Computational notebook: a minibinder against a TetR family C-terminal domain

Target: TetR family transcriptional regulator C-terminal domain-containing protein, from Brevibacterium permense.

Target sequence: MLHRRWQQRLSAKRWPEDPRLAIREAWCEALPLDDDRRLETHVWLASSITARSVSARQALGSINEGLDRLCANTIEVYTGRVGDASARTALRAFTDGLALNGIVDPERFTPSVVESSLDLYLDGLQRPDQ

Starting binder sequence: GDDDDDDDERIRELREYAEDILDHMPPPEVIEEAQGALGSMNPETIWYQFMAPMYWMAKLILAVLDDLDDDDDDD

This is the structural model for those sequences.
Amino acid sequence: MLHRRWQQRLSAKRWPEDPRLAIREAWCEALPLDDDRRLETHVWLASSITARSVSARQALGSINEGLDRLCANTIEVYTGRVGDASARTALRAFTDGLALNGIVDPERFTPSVVESSLDLYLDGLQRPDQ
Amino acid sequence: GDDDDDDDERIRELREYAEDILDHMPPPEVIEEAQGALGSMNPETIWYQFMAPMYWMAKLILAVLDDLDDDDDDD
Repeated sequence: MLHRRWQQRLSAKRWPEDPRLAIREAWCEALPLDDDRRLETHVWLASSITARSVSARQALGSINEGLDRLCANTIEVYTGRVGDASARTALRAFTDGLALNGIVDPERFTPSVVESSLDLYLDGLQRPDQ
Repeated sequence: GDDDDDDDERIRELREYAEDILDHMPPPEVIEEAQGALGSMNPETIWYQFMAPMYWMAKLILAVLDDLDDDDDDD
């Protein structure tokens, strides 16, 4: 019988009081950092190419809309800028790239490399390139 | 031959995983309210904003599995 892995994942989660760290933890839940998250990421990637039914396309679109909202919130929290569409697009492309490579190149994009890359990117948002 | 049924068991486990996600989601109105609160500095609100894509991930899994059943009709 399938164990209650989602419930265990939720109950084990320590939610940081710092909103920037809370956003970091939200991204960690959306990245392929363990077997369950890798499975979710794999389904998301495969469906992006092959989904045919209305239901699958709707669910996929709703996932991507949710990720876009997380990107918008991330940019606003980390930079204070509202409506920065270019920054949101860049973040989405970067996190999609982490998700993709965590699946197709897992020996190089290990969980620790994915987390470190995320941390480096988010830190860079607070220190604009000069 | 008898190990070929491992794929069917993996499909069943995936379906049960997706159903477990849906069974333990916050009420939909809580998720929808959090999705509308862009720029929130409240960590709990941020967490519920992530719950929306997880809800739809579970829906996607179930829809993909349902599509596989429909593909059994390959005429």

Structures and outcomes alike were computed, not measured: the effect of each sequence change was inferred from how a structure prediction model scored the interface.

1. When Q35E/F50Y was modeled against the starting design, the complex with the target was predicted to be destabilized. Gln35, on the binder's second helix, had lain against the target's Arg69 and hydrogen-bonded to it through its backbone; Glu35 formed a salt bridge with Arg69 instead. Phe50, on the third helix, had rested against target residues Ala26 and Glu29. Tyr50 kept Glu29, gave up Ala26 and reached Trp6 and Trp15. Elsewhere, binder Gly39 lost a backbone hydrogen bond to Asn73, and Met57 came away from Trp44. The new contacts look reasonable for charge and aromaticity, so they do not explain the loss, and the pair leaves open which edit was responsible. The starting design stayed the running best.

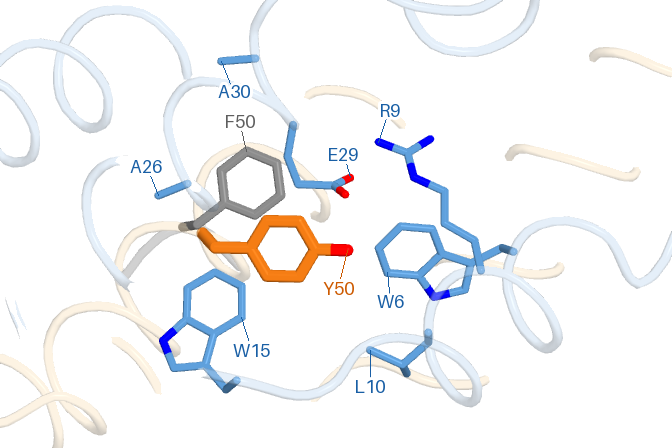
Close-up of F50Y, with the old side chain in gray, the new one in orange and target residues including Trp6, Trp15, Ala26 and Glu29 in blue. Here and below, any dashes link polar atoms that lie close in one sampled model; a bond that most other predictions lack is treated as absent in the text.

2. As a result of E16L/D20Y, predicted affinity toward the target was lost. Both positions are on the binder's first helix. Glu16 had sat against Leu2 of the target, while Leu16 found no steady partner. Asp20 had contacted Arg4 and hydrogen-bonded to the backbone of Trp6; Tyr20 settled against His3, Trp6 and Gln7, with a hydrogen bond to Gln7. Nearby, binder Tyr17 exchanged Arg5 for Trp6, and His24 exchanged its contacts with Gln7 for one with Leu10. The edits removed two negative charges near a target stretch carrying Arg4 and Arg5, which may have weakened the attraction, though their separate effects are unknown. The starting design was kept.

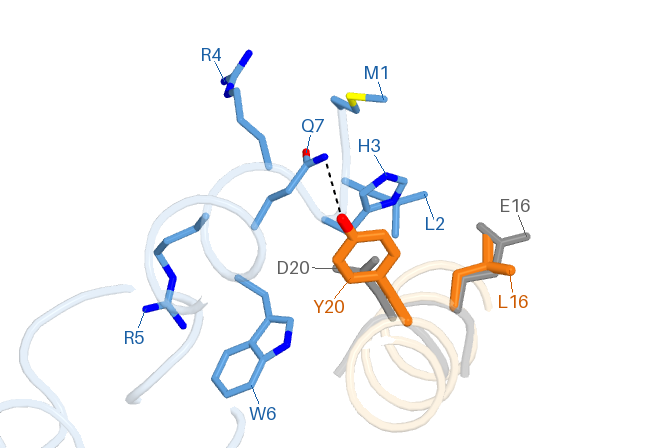
Close-up of D20Y and E16L, with target residues including Leu2, His3, Arg4, Trp6 and Gln7.

3. Carrying M51K, the binder was predicted to attach to the target less firmly. Met51 is in the middle of the third helix, where its side chain had lain against the target's Trp6. Lys51 left that tryptophan and made only a glancing contact with Leu10. On the first helix, Tyr17 moved from Arg5 to Trp6, and Asp20 lost both its contact with Arg4 and its hydrogen bond to the Trp6 backbone, bonding to Trp6 differently. A likely reason for the result is that a charged lysine is a poor substitute for a nonpolar methionine beside a large aromatic ring. The edit was not carried forward.

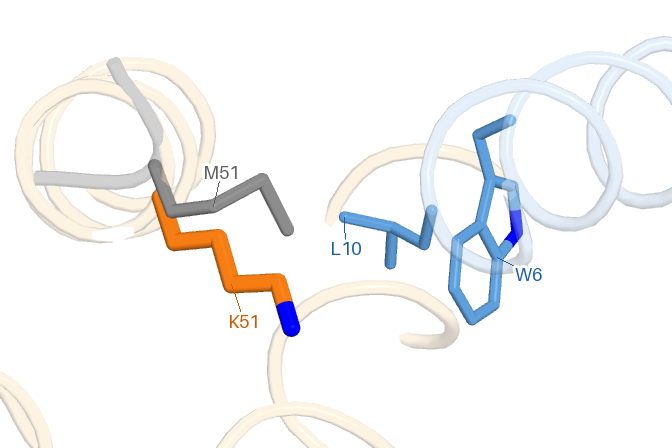
Close-up of M51K, with target residues Trp6 and Leu10.

4. The E13A/Y17R variant's grip on the target was predicted to be no tighter or looser than that of the running best. Glu13, near the start of the first helix, had only brushed Leu2, and Ala13 only brushed Leu39. Tyr17, one turn along, had touched Arg5, Asp36 and Glu40 and hydrogen-bonded to Arg9 and Glu40. Arg17 replaced this with salt bridges to Asp36 and Glu40, but came close to the like charge of target Arg37. Binder Asp20 and Ile21 also lost contacts around Trp6, while Leu14, His24 and Pro26 gained some. The new salt bridges may have made up for the lost tyrosine contacts. The starting design remained in place.

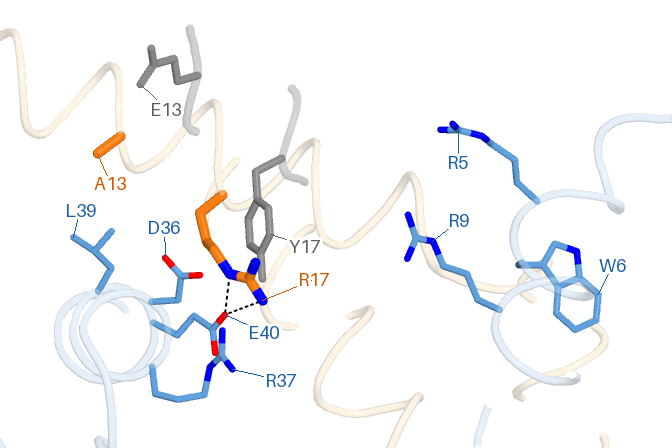
Close-up of Y17R and E13A, with target residues including Arg9, Asp36, Arg37 and Glu40.

5. Computed P53I vs. the running best; outcome positive for binding. Position 53 is on the third helix, facing the target's Gly66. Pro53 had touched that glycine alone; Ile53 kept it and added Leu67. Small shifts followed elsewhere: binder Leu38 gained Arg69, Met41 exchanged Pro19 for Glu76, Pro43 gained Pro19, Ile46 lost Pro19, and Asp20 lost Arg4. Because this edit was made alone, the predicted gain belongs to it. The likeliest reason is that the larger nonpolar side chain covered more of the nonpolar surface around Leu67. P53I was carried forward, and the design containing it became the running best.

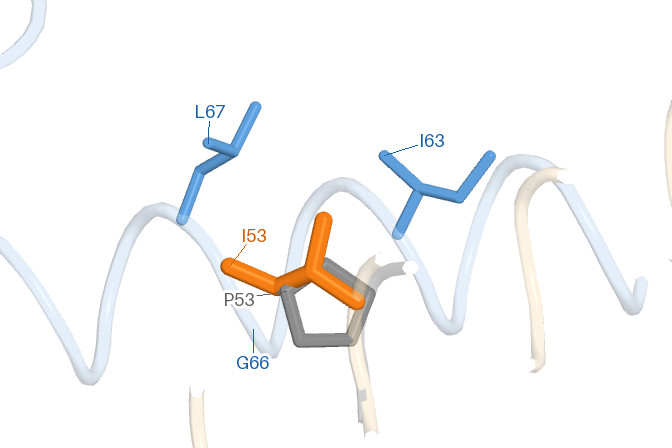
Close-up of P53I, with target residues Ile63, Gly66 and Leu67.

6. When A34L/G39R was modeled, the complex with the target was predicted to be destabilized. Ala34, on the second helix, had made a marginal contact with Arg69, and Leu34 made no steady one. Gly39, in the loop before the third helix, had given a backbone hydrogen bond to Asn73; Arg39 lost it and only grazed Glu76. Binder Leu38 also left Arg69, Trp47 left Lys13 and Met51 left Trp6. Arg39 formed no salt bridge with the nearby acid, so its charge may have gone unrewarded, but the two edits cannot be separated. The design with P53I stayed the running best.

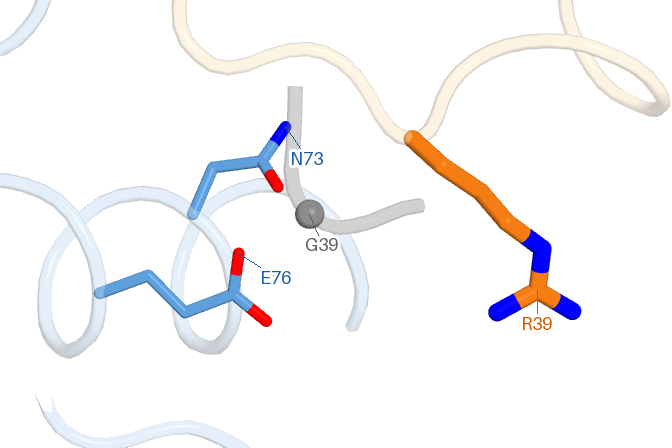
Close-up of G39R, with target residues Asn73 and Glu76.

7. As a result of M57L, predicted affinity toward the target was neither gained nor lost. Met57 is on the third helix, where in the running best it lay against Glu40 and Ile63 of the target. Leu57 touched the same two residues. The only other listed change was that binder Trp47 lost its contact with Lys13. Methionine and leucine are both nonpolar and similar in size, which probably explains why the exchange made so little difference. The running best was unchanged.

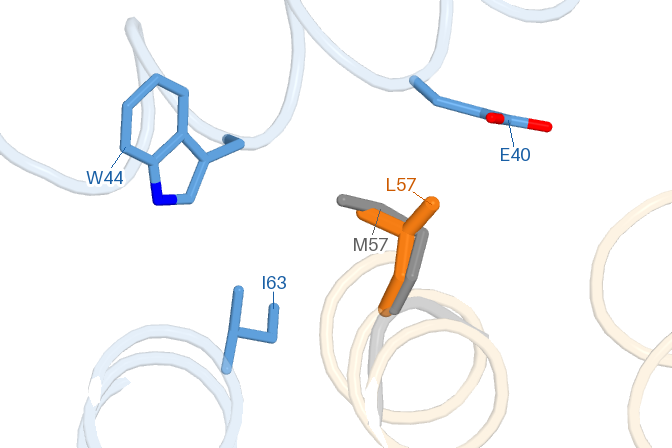
Close-up of M57L, with target residues Glu40, Trp44 and Ile63.

8. Carrying G39F/M57W, the binder was predicted to attach to the target with equal firmness. In the loop, Gly39 gave up its backbone hydrogen bond to Asn73, and Phe39 lay against Glu76 and Val82 instead. On the third helix, Met57 had touched Glu40 and Ile63; Trp57 kept both, added Ala30 and Trp44, and hydrogen-bonded to the backbone of Glu40. Binder Asp20 also gained a salt bridge with Arg4, while Met54 lost Glu40. The contacts do not explain why so many additions brought no predicted gain, and one edit may have masked the other. The pair was set aside.

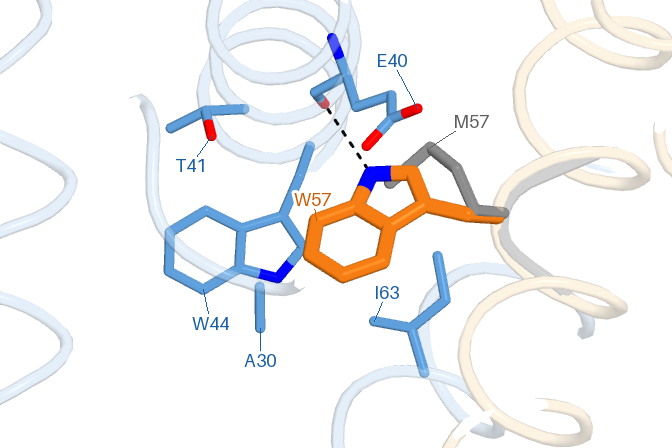
Close-up of M57W, with target residues Ala30, Glu40, Thr41, Trp44 and Ile63.

9. The D20P variant's grip on the target was predicted to be looser than before. In the running best, Asp20 on the first helix touched His3 and Trp6 and hydrogen-bonded to Gln7. Pro20 kept only His3. One turn along, His24 lost its hydrogen bond and contact with Gln7, and Gln35 lost its backbone hydrogen bond to Arg69. New contacts from binder Ser40, Ile46 and Met54 did not make up the difference. A proline within a helix, with no polar side chain to take over from the acid, is a plausible cause. The running best kept its aspartate.

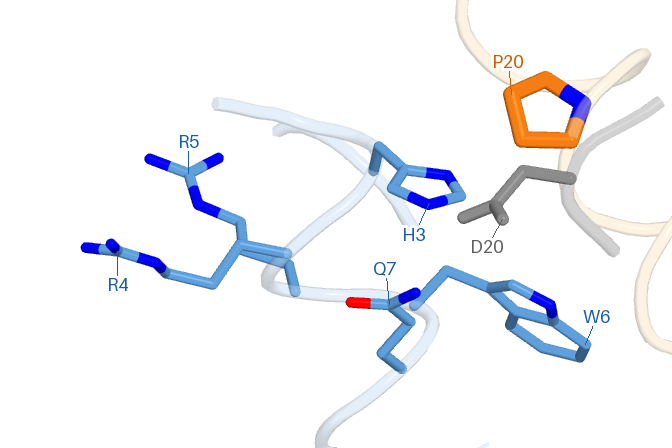
Close-up of D20P, with target residues including His3, Trp6 and Gln7.

10. Computed Q35Y vs. the running best; outcome flat for binding. Gln35, on the second helix, touched Arg69 and hydrogen-bonded to it through its backbone. Tyr35 kept that backbone bond, while its side chain turned to Gly66. Binder Trp47 lost Lys13, and nothing else of note moved. Since the hydrogen bond came from the backbone, it could survive a change of side chain, which may be why the outcome held steady. The edit was not adopted.

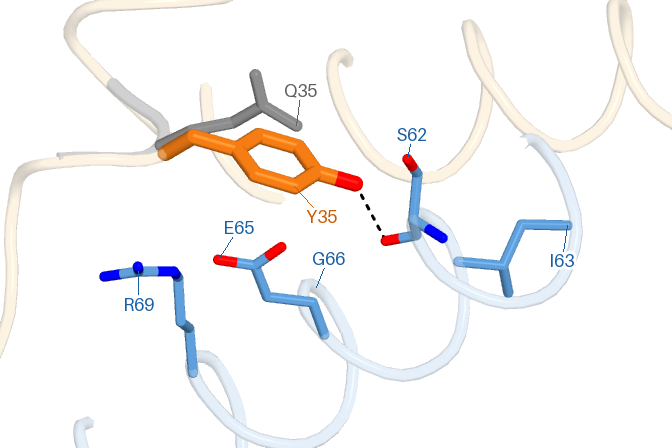
Close-up of Q35Y, with target residues including Ile63, Gly66 and Arg69.

11. When P43M/L60V was modeled, the complex with the target was predicted to be destabilized. Pro43, at the start of the third helix, had a backbone hydrogen bond to Trp15 and touched Glu17 and Pro19. Met43 lost the bond but spread over Trp15, Pro16, Glu17 and Ala22. Leu60, far along the same helix, had filled a pocket formed by Val43, Ser47, Ala56, Ala59, Leu60 and Ile63 of the target; Val60 reached only the last three. The loop also lost Gly39's hydrogen bond to Asn73. The smaller valine probably left part of the pocket empty, though the share due to P43M is unknown. Neither edit was kept.

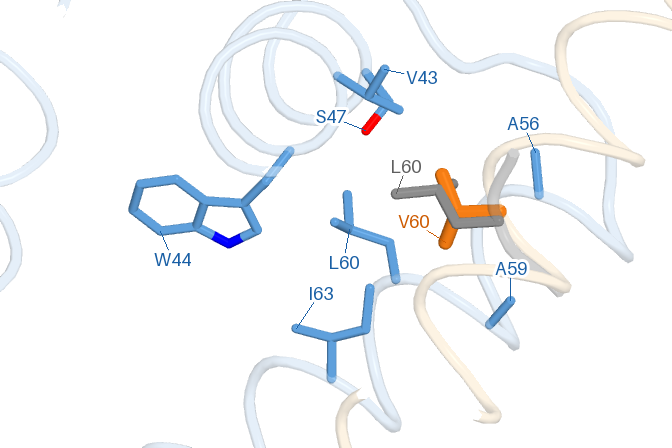
Close-up of L60V, with target residues including Val43, Ser47, Ala56, Ala59, Leu60 and Ile63.

12. As a result of I46W/I53N, predicted affinity toward the target was lost. Ile46, early in the third helix, touched Ala22 and Ile23; Trp46 kept both and added Trp15 and Asn73. Two turns along, Ile53 had covered Gly66 and Leu67, whereas Asn53 made only faint contact with Ile63 and Gly66. Binder Pro43 lost its backbone hydrogen bond to Trp15, and Gly39 lost its own to Asn73. A polar asparagine suits this nonpolar patch poorly, which may account for some of the loss, but the tryptophan's effect was not isolated. Both isoleucines stayed in the running best.

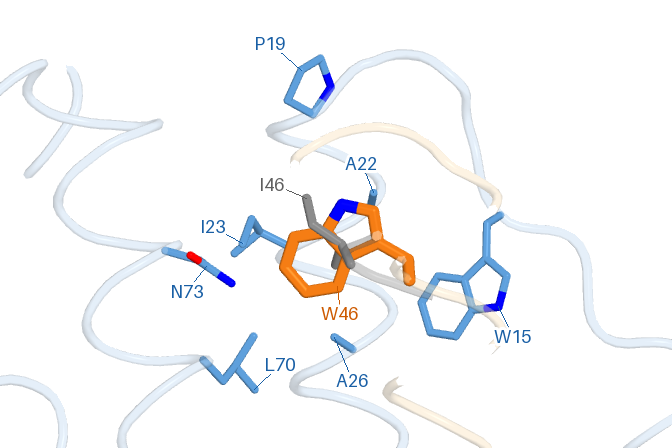
Close-up of I46W, with target residues including Trp15, Ala22, Ile23 and Asn73.

13. Carrying Y17W/M54I, the binder was predicted to attach to the target less firmly. Tyr17, on the first helix, had touched Leu2, Arg5, Trp6, Asp36 and Glu40 and hydrogen-bonded to Arg9 and Glu40. Trp17 kept only Leu2. Met54, on the third helix, had touched Trp6 and Glu40, and Ile54 kept only Trp6. The backbone hydrogen bonds from Gln35 to Arg69 and from Gly39 to Asn73 also disappeared. The loss of tyrosine's polar links to Arg9 and Glu40 is a likely contributor, but M54I may have added to it. The running best stood.

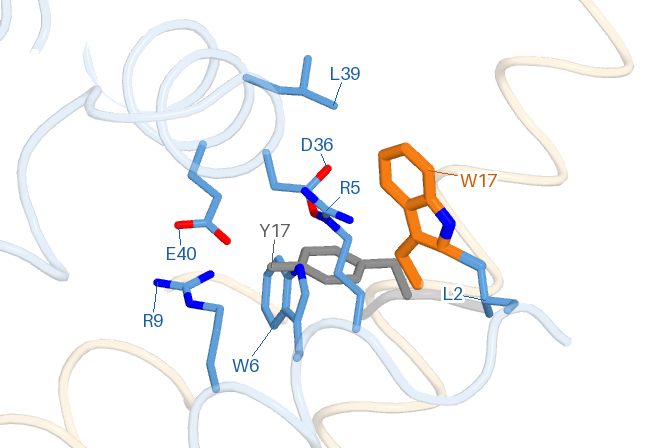
Close-up of Y17W, with target residues including Leu2, Arg9, Asp36 and Glu40.

14. The E13K variant's grip on the target was predicted to be no tighter or looser than before. Glu13, near the start of the first helix, touched Leu2, while Lys13 just reached His3. Farther away, binder Pro43 lost its backbone hydrogen bond to Trp15, Trp47 lost Lys13 of the target, and Met51 lost Trp6; Ile46 gained Pro19. Reversing the charge changed little, which suggests that this position contributes little through charge. The edit was not carried forward.

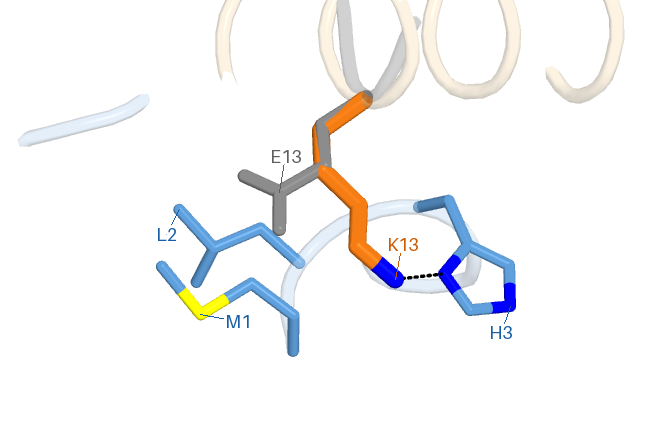
Close-up of E13K, with target residues Met1, Leu2 and His3.

15. Computed S40P/W47R vs. the running best; outcome positive for binding. Ser40, in the loop before the third helix, had a backbone hydrogen bond to Asn73; Pro40 lay against Asn73 and Glu76 instead. Trp47, on the third helix, had touched Leu10, Lys13 and Trp15, and Arg47 kept only Trp15. Ile46 gained Asn73, but Gln35 and Gly39 lost backbone hydrogen bonds and Leu38 lost Arg69. On balance contacts were given up, so they do not explain the improvement. Proline's rigidity may have steadied the loop, but the edits came together and neither can be credited alone. Both were carried forward on top of P53I as the new running best.

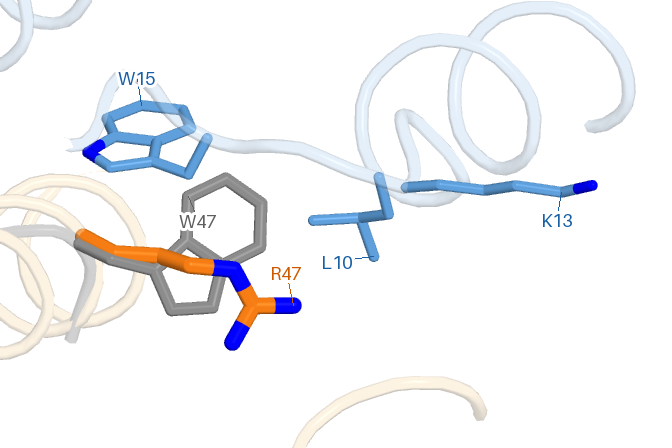
Close-up of W47R, with target residues Leu10, Lys13 and Trp15.

16. When M25D was modeled, the complex with the target was predicted to be destabilized. Met25 is in the loop after the first helix, resting against the target's Trp6. Asp25 stayed beside Trp6 and added a hydrogen bond to it, and binder Tyr17 also gained Trp6. The contact list alone would not have suggested a loss. One plausible reason is that a charged acid is less at home against a broad aromatic surface than a nonpolar methionine. The methionine was retained.

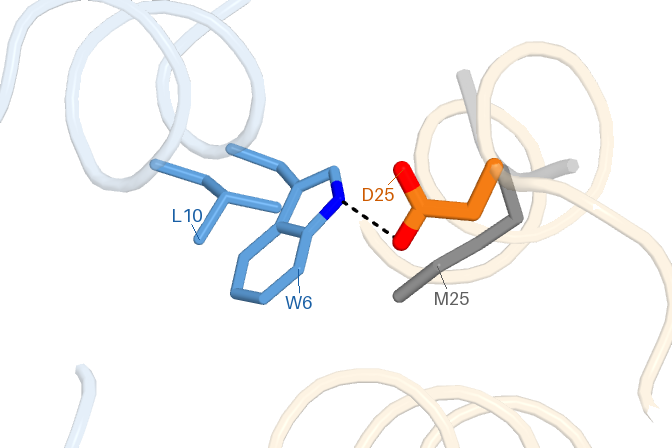
Close-up of M25D, with target residues Trp6 and Leu10.

17. As a result of M41T, predicted affinity toward the target was neither gained nor lost. Met41, in the loop leading to the third helix, touched Val77; Thr41 kept it and added Glu76. Around it, Pro40 lost Glu76, Ile46 lost Asn73, and Pro43 gained Pro19. Gln49 exchanged its hydrogen bond to Asn73 for one to the backbone of Gly66. These small gains and losses may simply have cancelled out. The running best was not replaced.

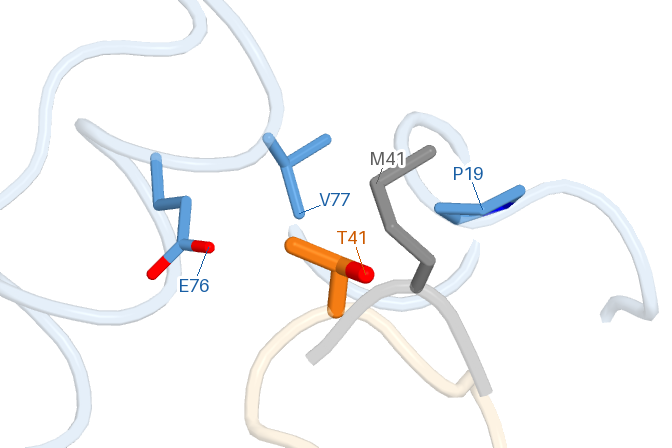
Close-up of M41T, with target residues Pro19, Glu76 and Val77.

The overall best was therefore the design carrying P53I, S40P and W47R, predicted to bind far better than the starting design.

Final binder sequence: GDDDDDDDERIRELREYAEDILDHMPPPEVIEEAQGALGPMNPETIRYQFMAIMYWMAKLILAVLDDLDDDDDDD

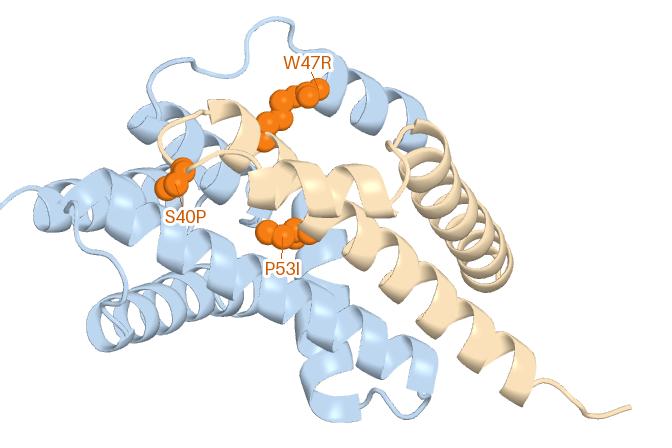
The whole final complex, with the target in pale blue, the binder in pale orange and the side chains that differ from the start as orange spheres.

What this target wants from a binder, as far as the predictions show, is above all a third helix with a nonpolar face. Leu60 fills the pocket lined by Val43, Ser47, Ala56, Ala59, Leu60 and Ile63, and the predictions favor keeping its full size, though valine was tried only alongside P43M. At position 53, beside Gly66 and Leu67, isoleucine was favored over proline in a clean comparison; asparagine fared worse, but in a pair. Position 57 needs a nonpolar side chain but is not particular: leucine matched methionine, and tryptophan did no harm alongside G39F.

The target's Trp6 calls for nonpolar neighbors. Lysine at 51 and aspartate at 25 each lost ground alone, so charge is best avoided at both, even where it offers a new hydrogen bond.

The first helix needs polar groups in the right places. Tyr17 serves Arg9 and Glu40; arginine held level there, with E13A, by pairing with Asp36 and Glu40, while tryptophan, with M54I, lost those links and fared worse. Asp20 is best left alone: proline was unfavorable by itself, and tyrosine was unfavorable together with E16L. Position 13 appears to matter little.

Near Arg69, position 35 accepted tyrosine as readily as glutamine, and glutamate lost only in company with F50Y. In the loop, Pro40 lies against Asn73 and Glu76, and Arg47 on the third helix lies against Trp15. The predictions favor these two as a pair, with their individual shares unknown. Threonine was tolerated at 41. The broader lesson is that extra contacts did not reliably bring a better prediction, so the fit of size, charge and polarity at each position deserves more weight than the number of neighbors.